A phenylalanine sat on a helical face of the target, with oily side chains and several acidic ones for company. The target was an HTH TetR-type domain-containing protein from Bacillales, and the binder facing that surface was a nanobody. No assay was run: every structure and outcome here was a computer's prediction.

The target's sequence was: MSPREDQQSRKQHILEAAAVLFAERGYYKTTTADVARAVGVTQPYVFHFFKSKEELYLAVLEQASKQIYYAFESVEARPEELKESLGLAFAKLLETHRNEILLVMMSYAIPEPAVREFTRQCFDVVYDRLKARFEQAGFPNPGNEASAFIGTGLVISLSESVGLSKLLPWC

The nanobody began as: EVQLVESGGGLVQAGGSLRLFCAASGFSFLFYQAAWLRQAPGKRREWVALIKANGKTNYADSVKDRFTISRDNAKNTVSLQMNSLKPEDTAIYFCARVLLSKPDLWGQGTQVTVSS

In silico complex, binder last:
């Protein structure tokens, strides 16, 4: 691997370990030292990539939010299949990147100003893109459809987090 | 590393146009606000233009209708189209990533000089 690919791989490994720890222990109980220990590196090594726990947490959220955004953007479906196809794209991400996706879907609960603002931006961007997709597909109330779709994602995330599948109304 | 790199500055005559570019690396502009600020000699750095993650924009009164900020999420860039340039637009122009209405990452800046 080239030096740039090695550096990117190491950054990605830190992000993956952080997502696990943040999901298991929560934002406040997790430290950059914990992440360094989990990866098998020093805390200064983690600091080389991320200047604070907050920056590390936001980077985890950014990567996961970007995955959700582009998974939805890559869906090509007929109008009558659009909601189901978007739902399958989200479900697939939840299967492959569970901790990261759940952290994004529950980030509204972190009372830090920078995290709340970033979370607001993420949902705002995704809402606007979903609304545009539903409008282009001819849905009569595309804003309501976007809100309902996001609401379904929150219910799925809650169900996964607490192991309560009966919350899913379509099952 | 996380950084912003500006380009496109230079010397232009009054009434001319320039387009500035800001390339981000190490993070994505997709969920961030971005801004252009400028600093003329002997003056404090001032806001020029802001673009929100959702694409909505805001401009300083002095550049409104002459400057246009835009984003290209696919290229991970933010740009500033500057038309009808005036000598008072002469400054170093800085790209910034913005969170909580405050810049939290800056570029090195690019010089724009508008001659009479």
């Amino acid at each position: 691997m080239s030096p740039r690919e090695d550096q990117q791989s190491r950054k990605q490994h830190i992000l993956e370990a952080a997502a696990v720890l943040f999901a298991e222990r929560g934002y406040y109980k997790t430290t950059t030292a914990d992440v360094a220990r989990a990866v098998g590196v020093t805390q200064p090594y983690v600091f080389h990539f991320f200047k604070s726990k907050e920056e590390l947490y936001l980077a985890v959220l950014e990567q996961a939010s970007k995955q959700i955004y582009y998974a939805f953007e890559s869906v090509e479906a007929r109008p009558e299949e659009l909601k189901e196809s978007l739902g399958l794209a989200f479900a697939k991400l939840l299967e492959t990147h569970r901790n990261e996706i759940l952290l994004v879907m529950m980030s509204y609960a972190i009372p830090e100003p920078a995290v709340r603002e970033f979370t607001r931006q993420c949902f705002d961007v995704v809402y606007d893109r979903l609304k545009a997709r539903f409008e282009q597909a001819g849905f009569p109330n595309p804003g309501n459809e976007a809100s309902a779709f996001i609401g379904t994602g929150l219910v799925i995330s809650l169900s996964e987090s607490v192991g309560l599948s009966k919350l899913l109304p379509w099952c | 590393e996380v950084q912003l790199v500006e380009s496109g500055g230079g010397l232009v005559q009054a009434g001319g146009s320039l387009r500035l570019f800001c390339a981000a690396s190490g993070f994505s502009f997709l969920f961030y606000q971005a801004a252009w600020l400028r600093q003329a000699p002997g003056k404090r750095r001032e806001w020029v233009a802001l673009i929100k993650a959702n694409g909505k924009t805001n401009y300083a009164d002095s550049v409104k209708d002459r400057f246009t900020i835009s984003r290209d999420n696919a290229k991970n860039t933010v740009s500033l189209q500057m038309n009808s340039l005036k000598p008072e637009d002469t400054a170093i122009y800085f790209c910034a990533r913005v969170l909580l209405s405050k810049p939290d990452l800056w570029g090195q800046g690019t010089q724009v000089t508008v001659s009479s």

Residues were numbered straight along each chain, without an antibody numbering scheme, which made that phenylalanine the target's F118. At the start, the binder's CDR1 loop laid F31 and Y32 against it, with L30 beside the target's K66 and Y69. From CDR2, N54 hydrogen-bonded to the target's D124. From CDR3, L99 and L100 covered the target's P113, A114 and E117 between them. Each candidate was made from the best design so far, the reference, and judged against it.

The first candidate carried Y32R in CDR1, and it brought a large predicted gain. The arginine lay against the target's F118, as the tyrosine had, while the target's K66 traded the binder's L30 for S28 as a neighbour. Arginine has a greasy stem that can rest on a ring and a positive tip that may have suited the target's nearby E62, though the contacts alone did not explain so large a change. This candidate became the reference.

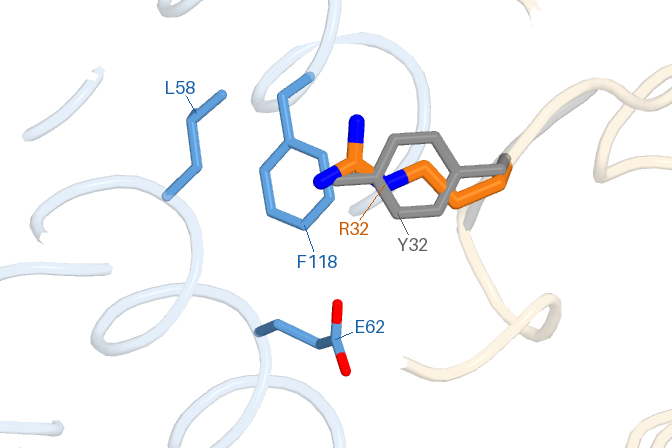
Y32R is shown near the target's L58, E62 and F118, with the old side chain in gray, the new one in orange and target residues in blue. Throughout, dashed lines are the polar contacts of just the one model drawn; a bond that most other predictions lack is treated as absent in the text.

Next came R32M in CDR1 together with L99W in CDR3, a pair that was far inferior by the score. Methionine still met the target's F118, and tryptophan added that ring to leucine's old partners, the target's A114 and E117. But the nanobody shifted on the surface, and its A53 left the target's Q121. The bulky tryptophan may have pushed it, or the lost charge may have mattered. Neither swap was kept.

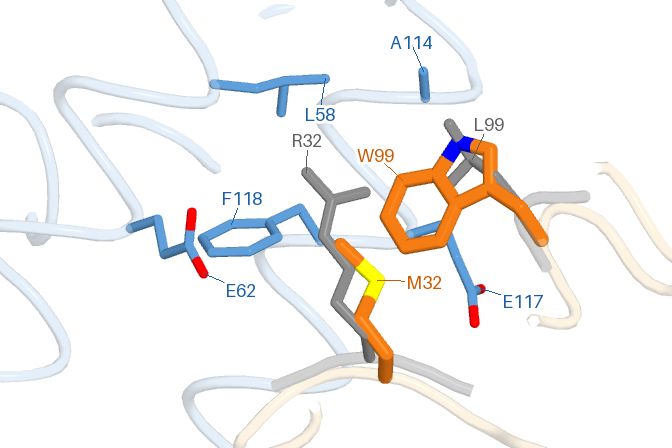
L99W and R32M appear with the target's L58, E62, A114, E117 and F118.

Q33N shortened a CDR1 side chain by one carbon and gave a predicted gain. Glutamine and asparagine both only grazed the target's E117 and Q121, so the contacts offered no clear reason. Perhaps the shorter amide fitted more easily in that space. N33 joined R32 in the reference.

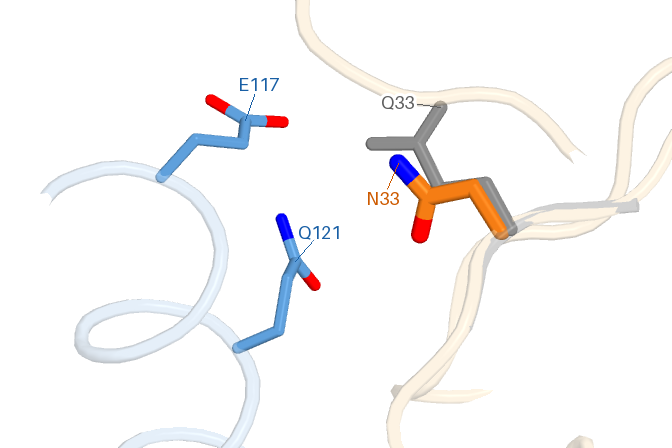
Q33N is drawn beside the target's E117 and Q121.

With N58E, in CDR2, the prediction stayed about level. Neither the amide nor the acid held a lasting contact with the target, so the added charge was probably too far away to count. The reference kept its asparagine.

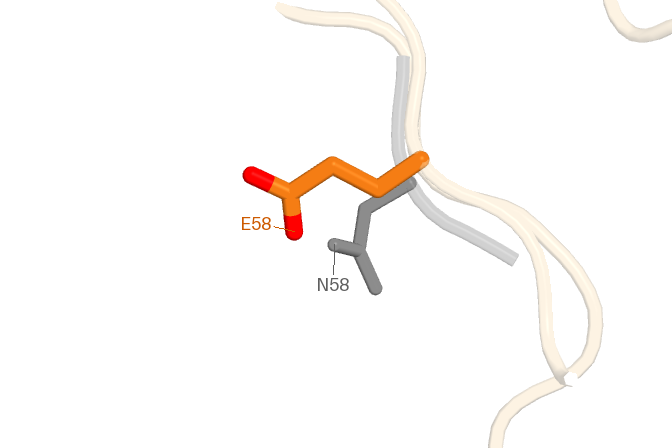
N58E is shown with no target residue close enough to draw.

D104T, in CDR3, made no real difference by the score. The aspartate had been near the target's E55, acid beside acid, whereas threonine had no steady partner. Elsewhere, the binder's L99 reached the target's F118. Removing a like charge can relieve repulsion, but any relief here seemed too small to matter, and the swap was dropped.

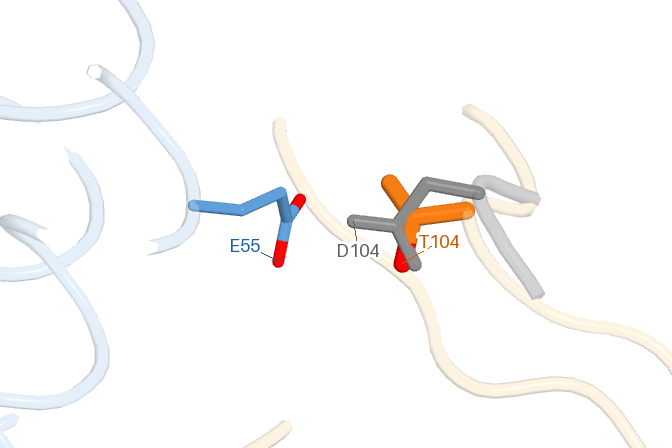
D104T appears near the target's E55.

A candidate combining R97Y and L100V, both in CDR3, produced a large predicted loss. In the reference, R97 formed a salt bridge with the target's E55, and L100 rested on the target's P113, A114 and E117. After the swaps, the nanobody could not be placed with confidence. Tyrosine could not have supplied the charge, and valine had less reach than leucine, so either could have been responsible. The reference stood.

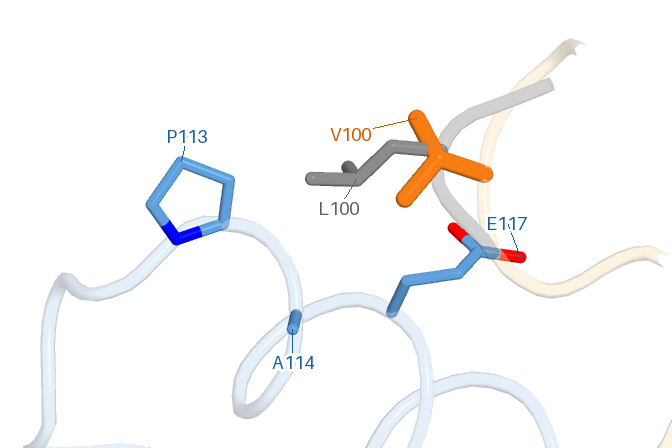
L100V is shown with the target's P113, A114 and E117.

S101G removed a small CDR3 side chain and came out roughly even with the reference. Neither serine nor glycine engaged the target steadily, which suggested that the hydroxyl did little at the interface. The serine stayed.

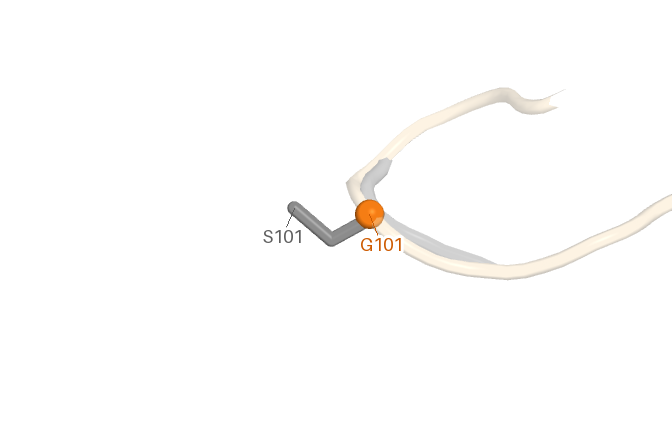
S101G is drawn without target residues, none being close enough.

D104P, in the same loop, was inferior by the score. Proline removed the acid near the target's E55 and made no stable contact itself. Around it, the binder lost the salt bridges from R32 to the target's E62 and from R97 to the target's E55, and L99 left the target's A114. New contacts, including a hydrogen bond from R32 to the target's Q121, apparently did not compensate. Since threonine had been tolerated here, the likelier cause was proline's rigid backbone reshaping the loop. The swap was discarded.

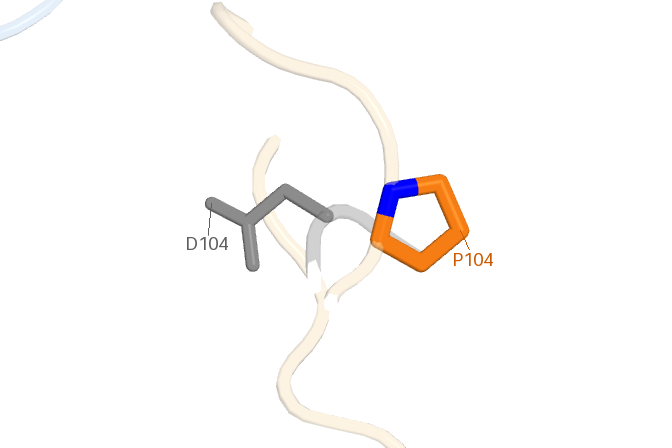
D104P is shown with the old binder laid onto the new pose and no target residue near enough to draw.

Back in CDR1, L30E led to a large predicted loss. The leucine had leaned on the target's Y69 and Y70, and with glutamate no reliable arrangement of the complex emerged. A plausible reading was that those rings needed a nonpolar partner, and that a carboxylate was costly to pull out of water, especially on a surface already rich in acids. Leucine remained in the reference.

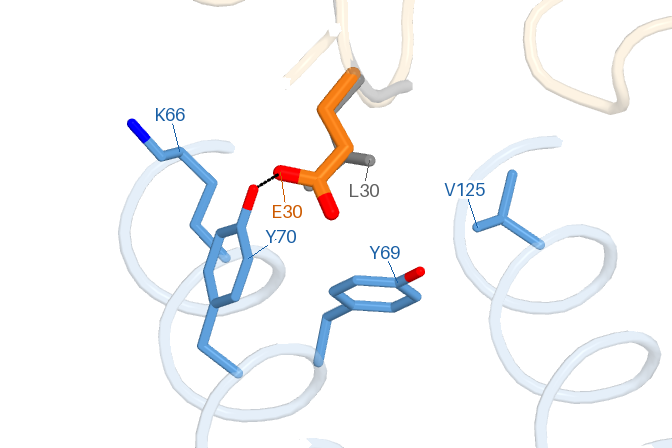
L30E appears among the target's K66, Y69, Y70 and V125.

L100I exchanged a CDR3 leucine for its isomer, and the candidate was far inferior by the score. Isoleucine still touched the target's P113 and E117 but lost A114, and the binder's R32 lost its salt bridge to the target's E62. The two side chains were alike in size and oiliness, which pointed to shape: isoleucine branches right beside the backbone and may have sat poorly against the helix. It was not adopted.

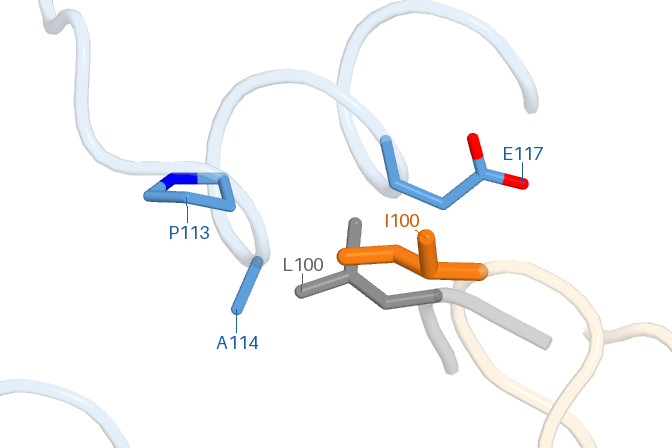
L100I is drawn against the target's P113, A114 and E117.

R32W in CDR1 arrived with K102R in CDR3, and together they were superior by the score. Tryptophan kept the contact with the target's F118 and replaced arginine's salt bridge to the target's E62 with a hydrogen bond. Its broad ring and NH donor seemed well matched to an aromatic residue next to an acid. The binder's L99 also reached F118, while its R97 lost the bridge to the target's E55. Position 102 had no steady contact before or after, making tryptophan the more natural explanation, but the swaps were not tested apart. Both entered the reference.

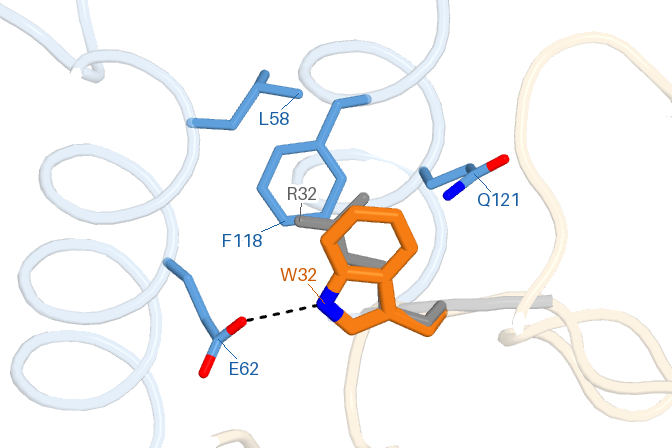
R32W is shown with the target's L58, E62, F118 and Q121.

For N54H in CDR2 plus L100G in CDR3, the result was a large predicted loss. Histidine preserved both the hydrogen bond and the close fit to the target's D124. Glycine gave up leucine's hold on the target's P113, A114 and E117, and a backbone hydrogen bond to E117 gave way to one with the target's Q121. The missing leucine looked the likelier cause, in line with L100I, though histidine could not be cleared. The reference was unchanged.

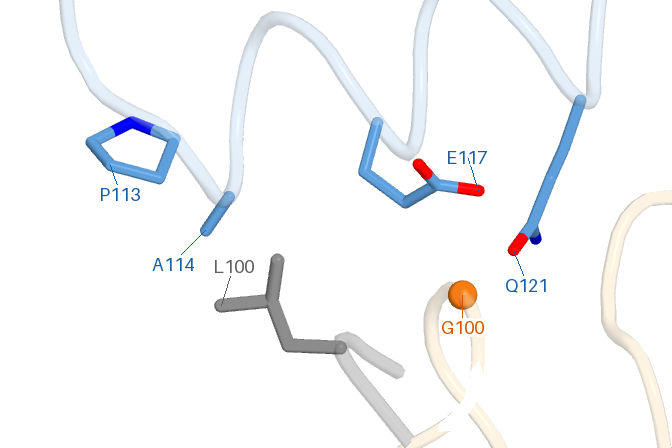
L100G appears beside the target's P113, A114, E117 and Q121.

F27H and F31N replaced two CDR1 phenylalanines and left the candidate far inferior by the score. F27 had merely brushed the target's E62. F31 had nestled among the target's S65, K66, F118, C122 and V125, with a backbone hydrogen bond to Q121. The variant's placement was too uncertain to read new contacts from. A small polar amide probably could not fill the space left by F31, although F27H may have contributed. Both phenylalanines were retained.

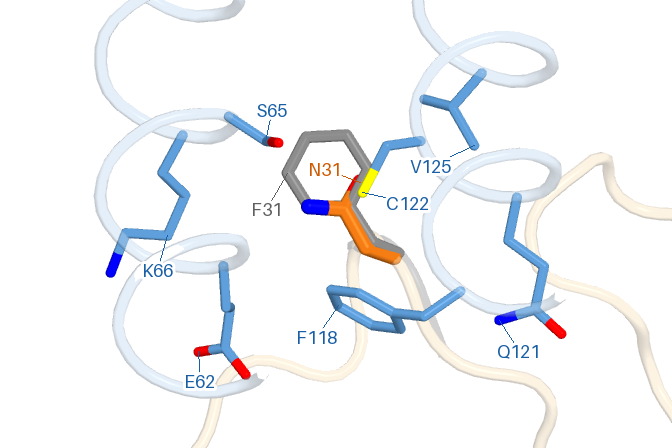
F31N is shown with the variant laid onto the earlier design's pose, among the target's E62, S65, K66, F118, Q121, C122 and V125.

Another candidate paired W32R in CDR1 with N54S in CDR2 and took a large predicted loss. Arginine lay on the target's F118 without tryptophan's hydrogen bond to E62, and serine only skimmed the target's D124, V125 and D128. The binder's F31 lost its backbone bond to the target's Q121, and L99 left F118. The binder's R97 regained its bridge to the target's E55, with the binder's acidic D104 close by again. Serine may have been too short to bond with D124, but its share could not be separated from the reversal at 32. W32 and N54 stayed.

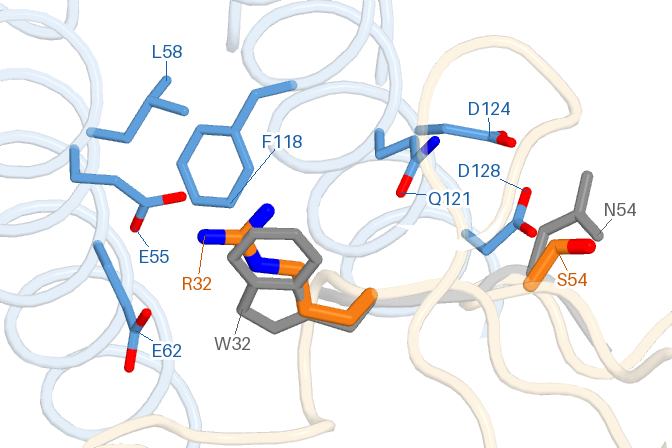
W32R and N54S are drawn with the target's E55, L58, E62, F118, Q121, D124 and D128.

F31Q, alone in CDR1, was far inferior by the score. Glutamine still touched the target's S65, F118 and C122, kept the backbone bond to Q121, and added a hydrogen bond to the backbone of the target's E62. It lost the target's K66 and V125, though the binder's L30 picked up K66. The extra hydrogen bond apparently could not repay the loss of a large nonpolar ring, and F31 was kept.

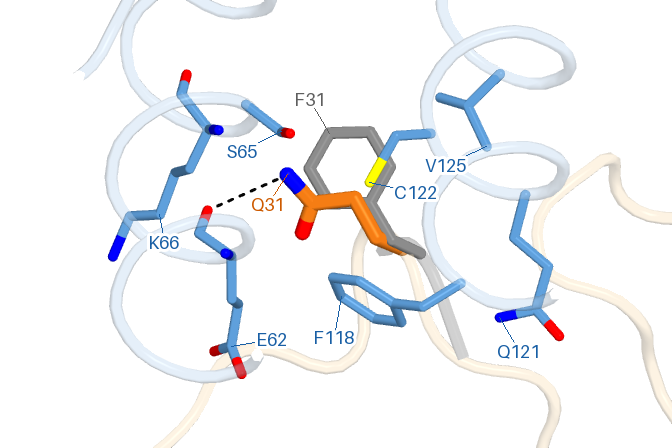
F31Q appears among the target's E62, S65, K66, F118, Q121, C122 and V125.

N58E was then tried on the newer reference, and the prediction was essentially unchanged. As before, neither side chain at this CDR2 position settled against the target, and the swap was left out.

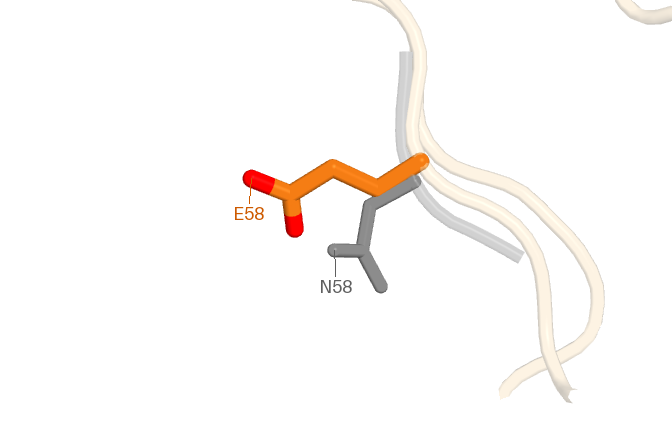
N58E is shown alone, with no target residue near enough to include.

The best design overall was therefore the one carrying Y32W, Q33N and K102R relative to the start. It represented a large predicted gain, with a confidently modelled interface in which N33 now hydrogen-bonded to the target's Q121.

Its sequence was: EVQLVESGGGLVQAGGSLRLFCAASGFSFLFWNAAWLRQAPGKRREWVALIKANGKTNYADSVKDRFTISRDNAKNTVSLQMNSLKPEDTAIYFCARVLLSRPDLWGQGTQVTVSS

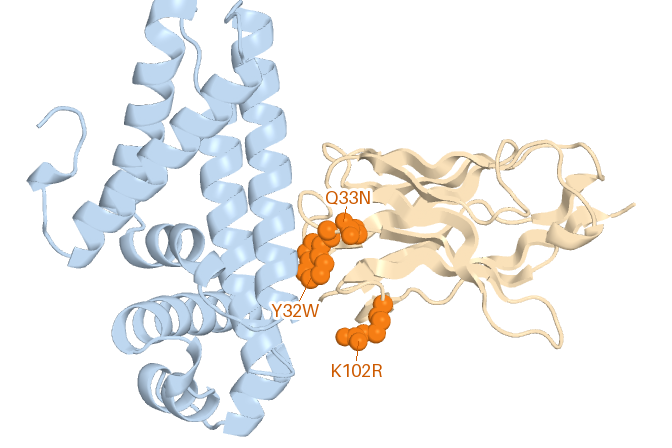
The whole final complex is shown with the target in pale blue, the binder in pale orange and the side chains that differ from the start as orange spheres.

So what did this target want from a binder? The predictions favored nonpolar cover around the target's F118, supported by hydrogen bonds. In CDR1, that meant leucine at 30 against the target's tyrosines, phenylalanine at 31, and the shorter amide, asparagine, at 33. At 32 they favored a side chain able to lie on F118 while offering a donor to the target's E62: arginine did well, and tryptophan, accompanied by R102, did better. In CDR3 they favored leucine specifically at 100. Leucine at 99 and asparagine at 54, facing the target's D124, also carried contacts, although they were changed only in paired swaps.

The predictions went against an acid at the binder's position 30, polar amides at 31, a differently branched side chain at 100 (and probably a smaller one), and proline at 104. They were indifferent to N58E, S101G and D104T, whose new residues had no steady partner on the target.